Client: The target is an archaeal ferrous ion uptake system subunit, or possibly one domain of it.

Target sequence: MGGAVKTLLEVPEGRTVRVVDVAAGKGAAAMLYELGIRPGARVEVVKSGPGPVIVRVGGAKYSLGRGLAAKVIVEEEQG

Starting nanobody, numbered sequentially along the chain: QVQLQESGGGLVMTGGSLRLSCAVSGRTSSVKTVAWFRQAPGKEREFVSGMLLDFGIGYSADSVKDRFTISRDKTKNTVYLQMNSLKPEDTAVYYCAALERDLTYLPTRVSDFDYWGQGTQVTVSS

Consultant: All the structures and binding outcomes here come from computation rather than measurement.

Client: What does F to R at position 55 of the binder do?

Consultant: It is predicted to be very harmful. In the starting design, our baseline, F55 of CDR2 lies against the target's helical G27, A28 and M31. With arginine there is no reliable pose, perhaps because a long, charged side chain suits that nonpolar spot poorly.

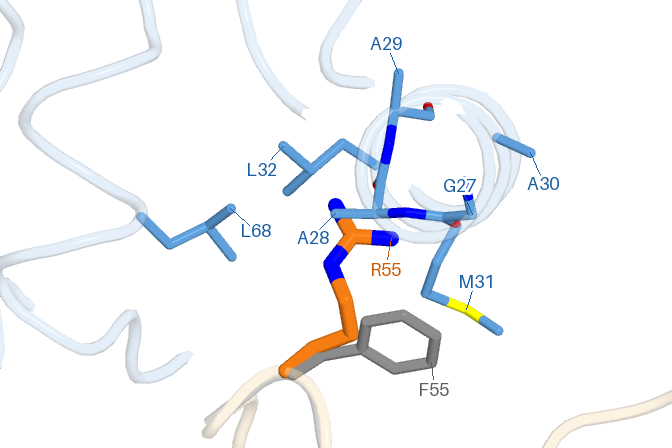
F to R at position 55, overlaid on the baseline pose near target G27, A28 and M31, with the old side chain gray, the new orange and the target blue. Dashes in these pictures mark polar contacts in a single prediction; the discussion ignores those that don't recur across predictions.

Client: And L to Y at position 52, with I to L at position 57?

Consultant: Predicted affinity is far lower. Binder L52 rests on target M31, while I57 nestles among M31, L35, L64 and L68. The variant has no dependable placement. Either the larger ring or the shifted branch could disturb that packing.

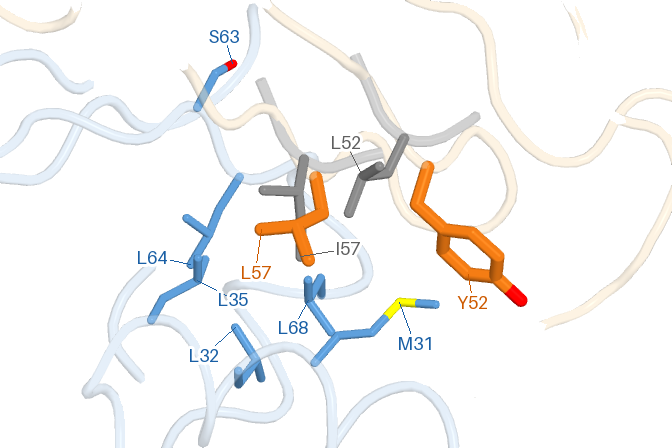
L to Y at position 52 and I to L at position 57, near target M31, L35, L64 and L68.

Client: What about I to M at position 57 alone?

Consultant: This step is predicted to be very harmful, and the pose becomes uncertain. Methionine is hydrophobic too, but longer and unbranched, so the target's methionine and leucine cluster probably selects for shape as well as greasiness.

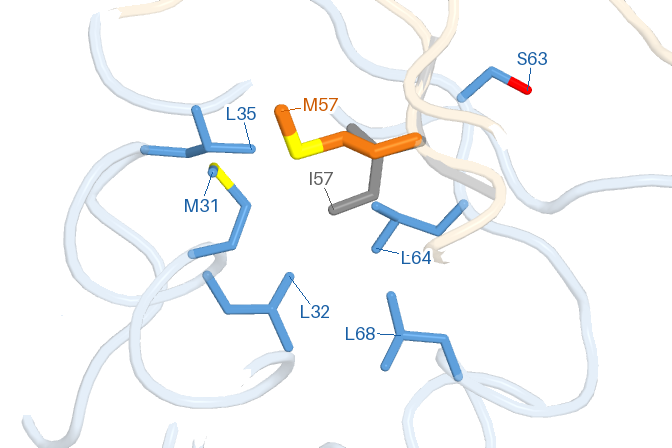
I to M at position 57, overlaid on the baseline pose near target M31, L35, L64 and L68.

Client: Next, G to I at position 56 and G to Y at position 58?

Consultant: Predicted affinity is much lower. These CDR2 glycines form backbone-to-backbone hydrogen bonds, G56 with target G65 and G58 with S63 on a target strand. No convincing complex emerges. Added bulk may obstruct the close approach of the two backbones, though either substitution could be responsible.

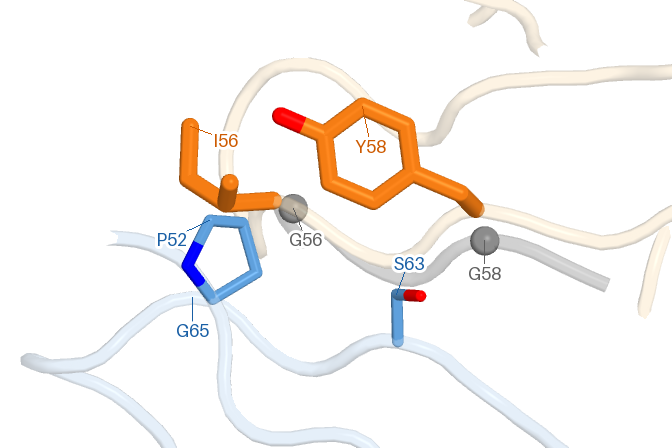
G to I at position 56 and G to Y at position 58, near target S63 and G65.

Client: How about G to D at position 58 with L to D at position 106?

Consultant: The pair is predicted to be strongly harmful. Binder G58 pairs with target S63, and L106 in CDR3 leans on target L35. Placing carboxylates at a backbone pairing and a hydrophobic contact could be costly at either site, and the model finds no trustworthy pose.

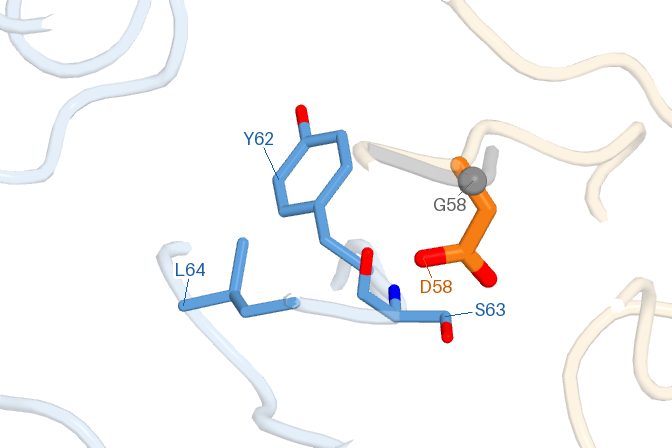
G to D at position 58, overlaid on the baseline pose near target Y62, S63 and L64.

Client: Y to Q at position 59?

Consultant: Predicted affinity is far lower. The binder's Y59, in CDR2, sits against Y62 on the target strand. Glutamine lacks the broad aromatic face, which may be why the binder no longer settles into a clear position.

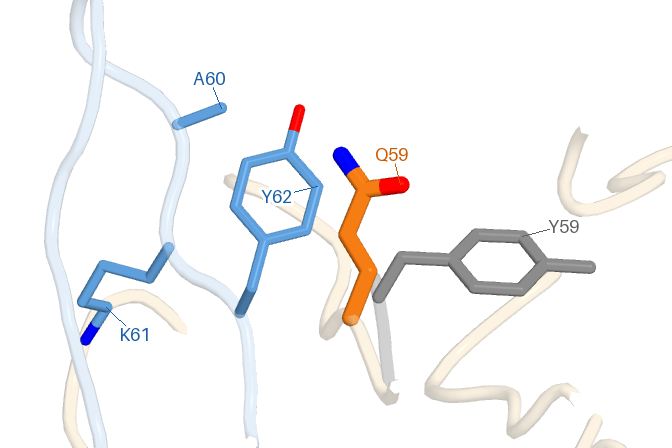
Y to Q at position 59, near target K61 and Y62.

Client: What happens with G to E at position 56 and Y to K at position 105?

Consultant: This step is predicted to be helpful and becomes the baseline. Binder E56 keeps the backbone bond to target G65, so glycine is dispensable there. Position 105, in CDR3, makes no steady contact before or after. The contacts do not explain the gain.

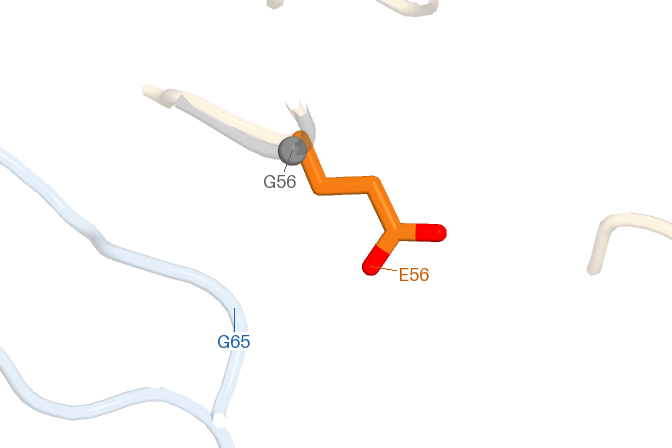
G to E at position 56, beside target G65.

Client: Then F to G at position 55 with E to L at position 56?

Consultant: Predicted affinity is higher, and both carry forward. The binder gives up the ring's contacts with target G27, A28 and M31, but G55 gains a backbone bond to target G65. L56 retains its own bond and also lies against that glycine. Elsewhere, binder G58 adds a hydrogen bond to S63, L106 reaches M31, and I57 loses L35. Glycine's flexibility may let the loop settle closer, though this step cannot divide the credit.

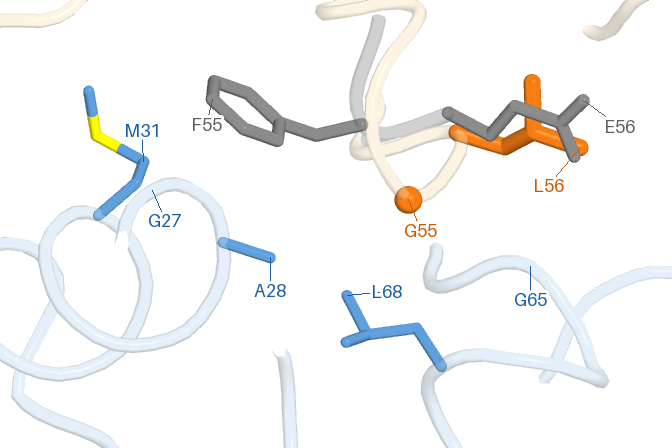
F to G at position 55 and E to L at position 56, near target G27, A28, M31 and G65.

Client: What about L to E at position 56 with K to Y at position 105?

Consultant: Together they are predicted to be very harmful. Binder E56 holds the backbone bond to target G65 but loses leucine's packing. K105 only grazes target M31 and E34, while tyrosine makes no steady contact, and L106 loses M31 as well.

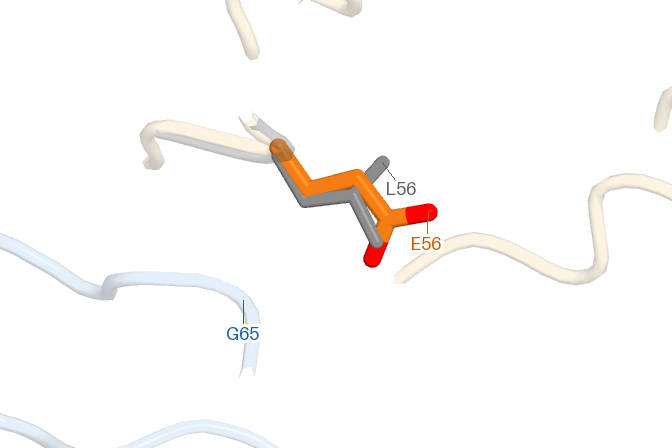
L to E at position 56, next to target G65.

Client: And G to N at position 55 with Y to F at position 59?

Consultant: Predicted affinity is much lower, with no reliable pose. Asparagine might hinder the backbone bond from binder G55 to target G65, or the ring lying against target Y62 might need its hydroxyl. The pair leaves that unresolved.

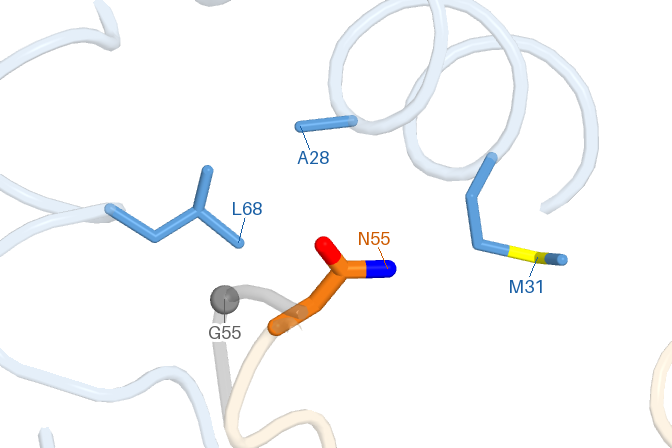
G to N at position 55, near target A28, M31 and L68.

Client: How does L to E at position 56 fare by itself?

Consultant: It is predicted to be harmful. The backbone bond to target G65 survives while the packing goes, suggesting that a nonpolar side chain is useful against this exposed stretch of backbone. The drop is smaller than when position 105 also changes, which implies lysine serves better than tyrosine there.

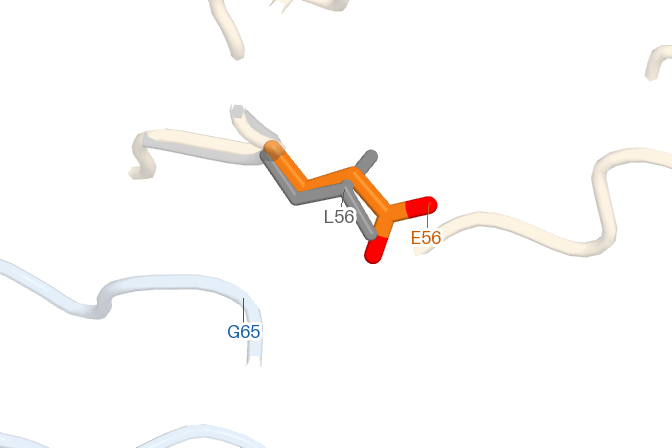
L to E at position 56 as a single substitution, beside target G65.

Client: K to R at position 105?

Consultant: Predicted affinity is higher, so R105 joins the baseline. Lysine brushes target M31 and E34, and arginine brushes only M31. A positive charge may suit the neighborhood of the acidic E34, but no salt bridge appears, and these faint contacts do not explain arginine's advantage.

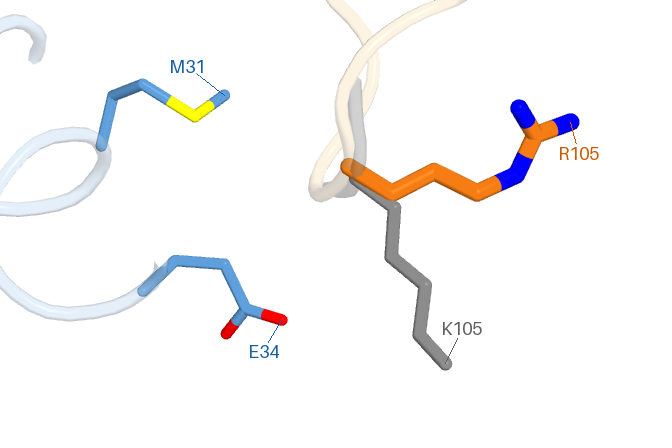
K to R at position 105, near target M31 and E34.

Client: What does I to V at position 57 do?

Consultant: It is predicted to be very harmful. Binder I57 now touches target M31, L64 and L68, and with valine the pose is unreliable. Valine keeps the branching but is one carbon smaller, so it probably underfills this hydrophobic site.

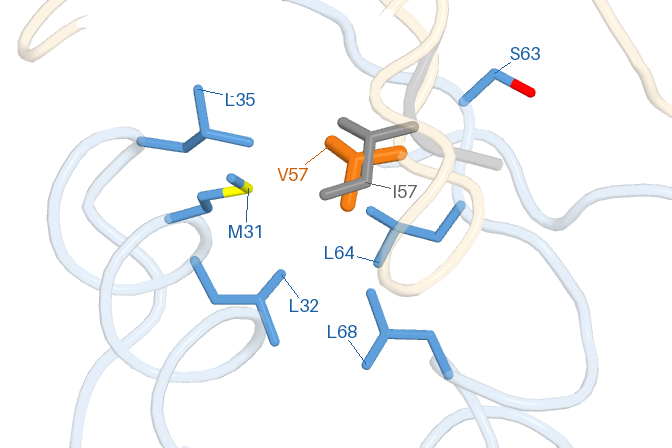
I to V at position 57, near target M31, L64 and L68.

Client: And I to D at position 57 with Y to W at position 59?

Consultant: Predicted affinity is far lower, and no credible complex forms in the model. Aspartate would bring charge into the target's hydrophobic cluster, while tryptophan would enlarge the ring against target Y62. The charge is a plausible cause, but tryptophan's own effect stays unknown.

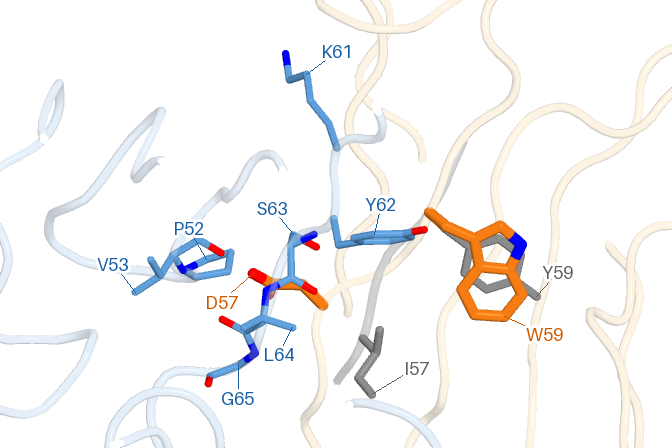
I to D at position 57 and Y to W at position 59, overlaid on the baseline pose near target Y62, S63 and L64.

Client: L to Y at position 106?

Consultant: That substitution is predicted to be strongly harmful. Binder L106 lies against M31 and L35 on the target helix. With tyrosine the placement is uncertain, possibly because a rigid, larger ring cannot fit where leucine does.

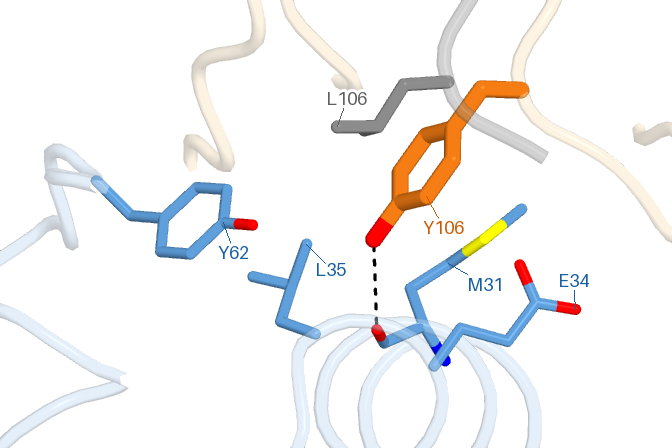
L to Y at position 106, near target M31, L35 and Y62.

Client: How about Y to R at position 59?

Consultant: Predicted affinity is much lower, without a dependable pose. Like glutamine, arginine removes the aromatic ring that meets target Y62. Its charge may also be unwelcome near target K61.

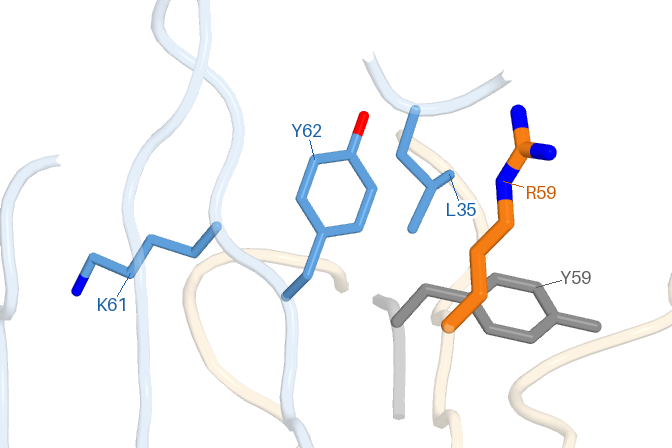
Y to R at position 59, near target L35, K61 and Y62.

Client: And L to R at position 52?

Consultant: This step is predicted to be helpful and becomes the baseline. Binder R52 still rests on target M31, and L106 gains contact with target Y62. Arginine's hydrocarbon stem can plausibly stand in for leucine, and the gain may come indirectly through the better seated L106.

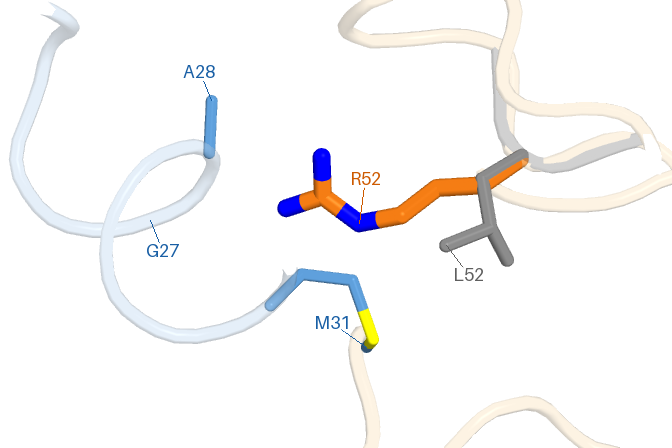
L to R at position 52, near target G27, A28 and M31.

Client: What about L to I at position 106?

Consultant: Predicted affinity is lower. Leucine touches target M31, L35 and Y62, whereas isoleucine touches E34 and L35. Binder R52, I57 and Y59 pick up target G27, L32 and M31 respectively, but the framework's K65 loses its hydrogen bond to the backbone of target G59. Moving the branch seems to shift the binder into a less favorable fit.

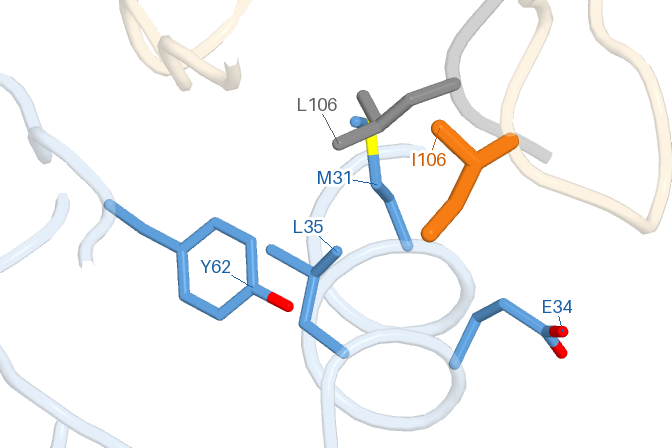
L to I at position 106, near target M31, E34, L35 and Y62.

Client: Which design comes out best overall?

Consultant: The one carrying R52, G55, L56 and R105. Its predicted affinity is far higher than the starting design's, and its interface is modelled with confidence.

Final sequence: QVQLQESGGGLVMTGGSLRLSCAVSGRTSSVKTVAWFRQAPGKEREFVSGMRLDGLIGYSADSVKDRFTISRDKTKNTVYLQMNSLKPEDTAVYYCAALERDLTRLPTRVSDFDYWGQGTQVTVSS

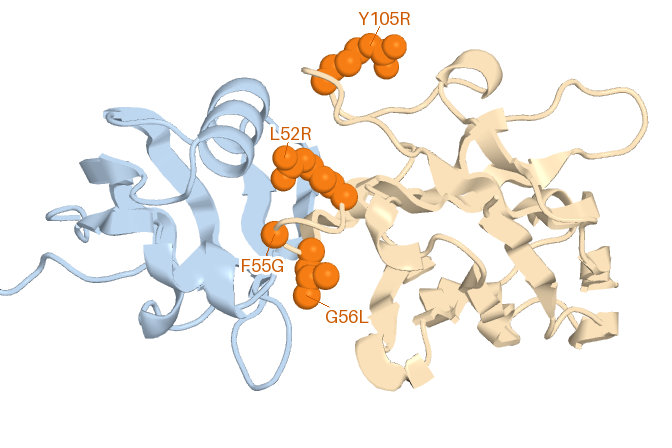
The whole final complex, with the target pale blue, the binder pale orange and side chains that differ from the start as orange spheres.

Client: So what does this target want from a binder?

Consultant: The predictions favor a CDR2 that pairs its backbone with the target, through G55 and L56 to target G65 and through G58 to target S63. Around that pairing, they favor closely fitted side chains: I57 against target M31, L64 and L68, Y59 against Y62, and L106 against M31, L35 and Y62. Leucine is preferred to glutamate at binder position 56, and arginine does best of the residues tried at 52 and 105. The framework adds a hydrogen bond from K65 to target G59 and a salt bridge from D66 to target K61, though neither binder residue is varied.

The predictions argue against resizing I57, reshaping L106, replacing Y59 with a flexible polar residue, or putting arginine at 55. They also lean toward keeping G58, although its replacements only appear alongside other substitutions.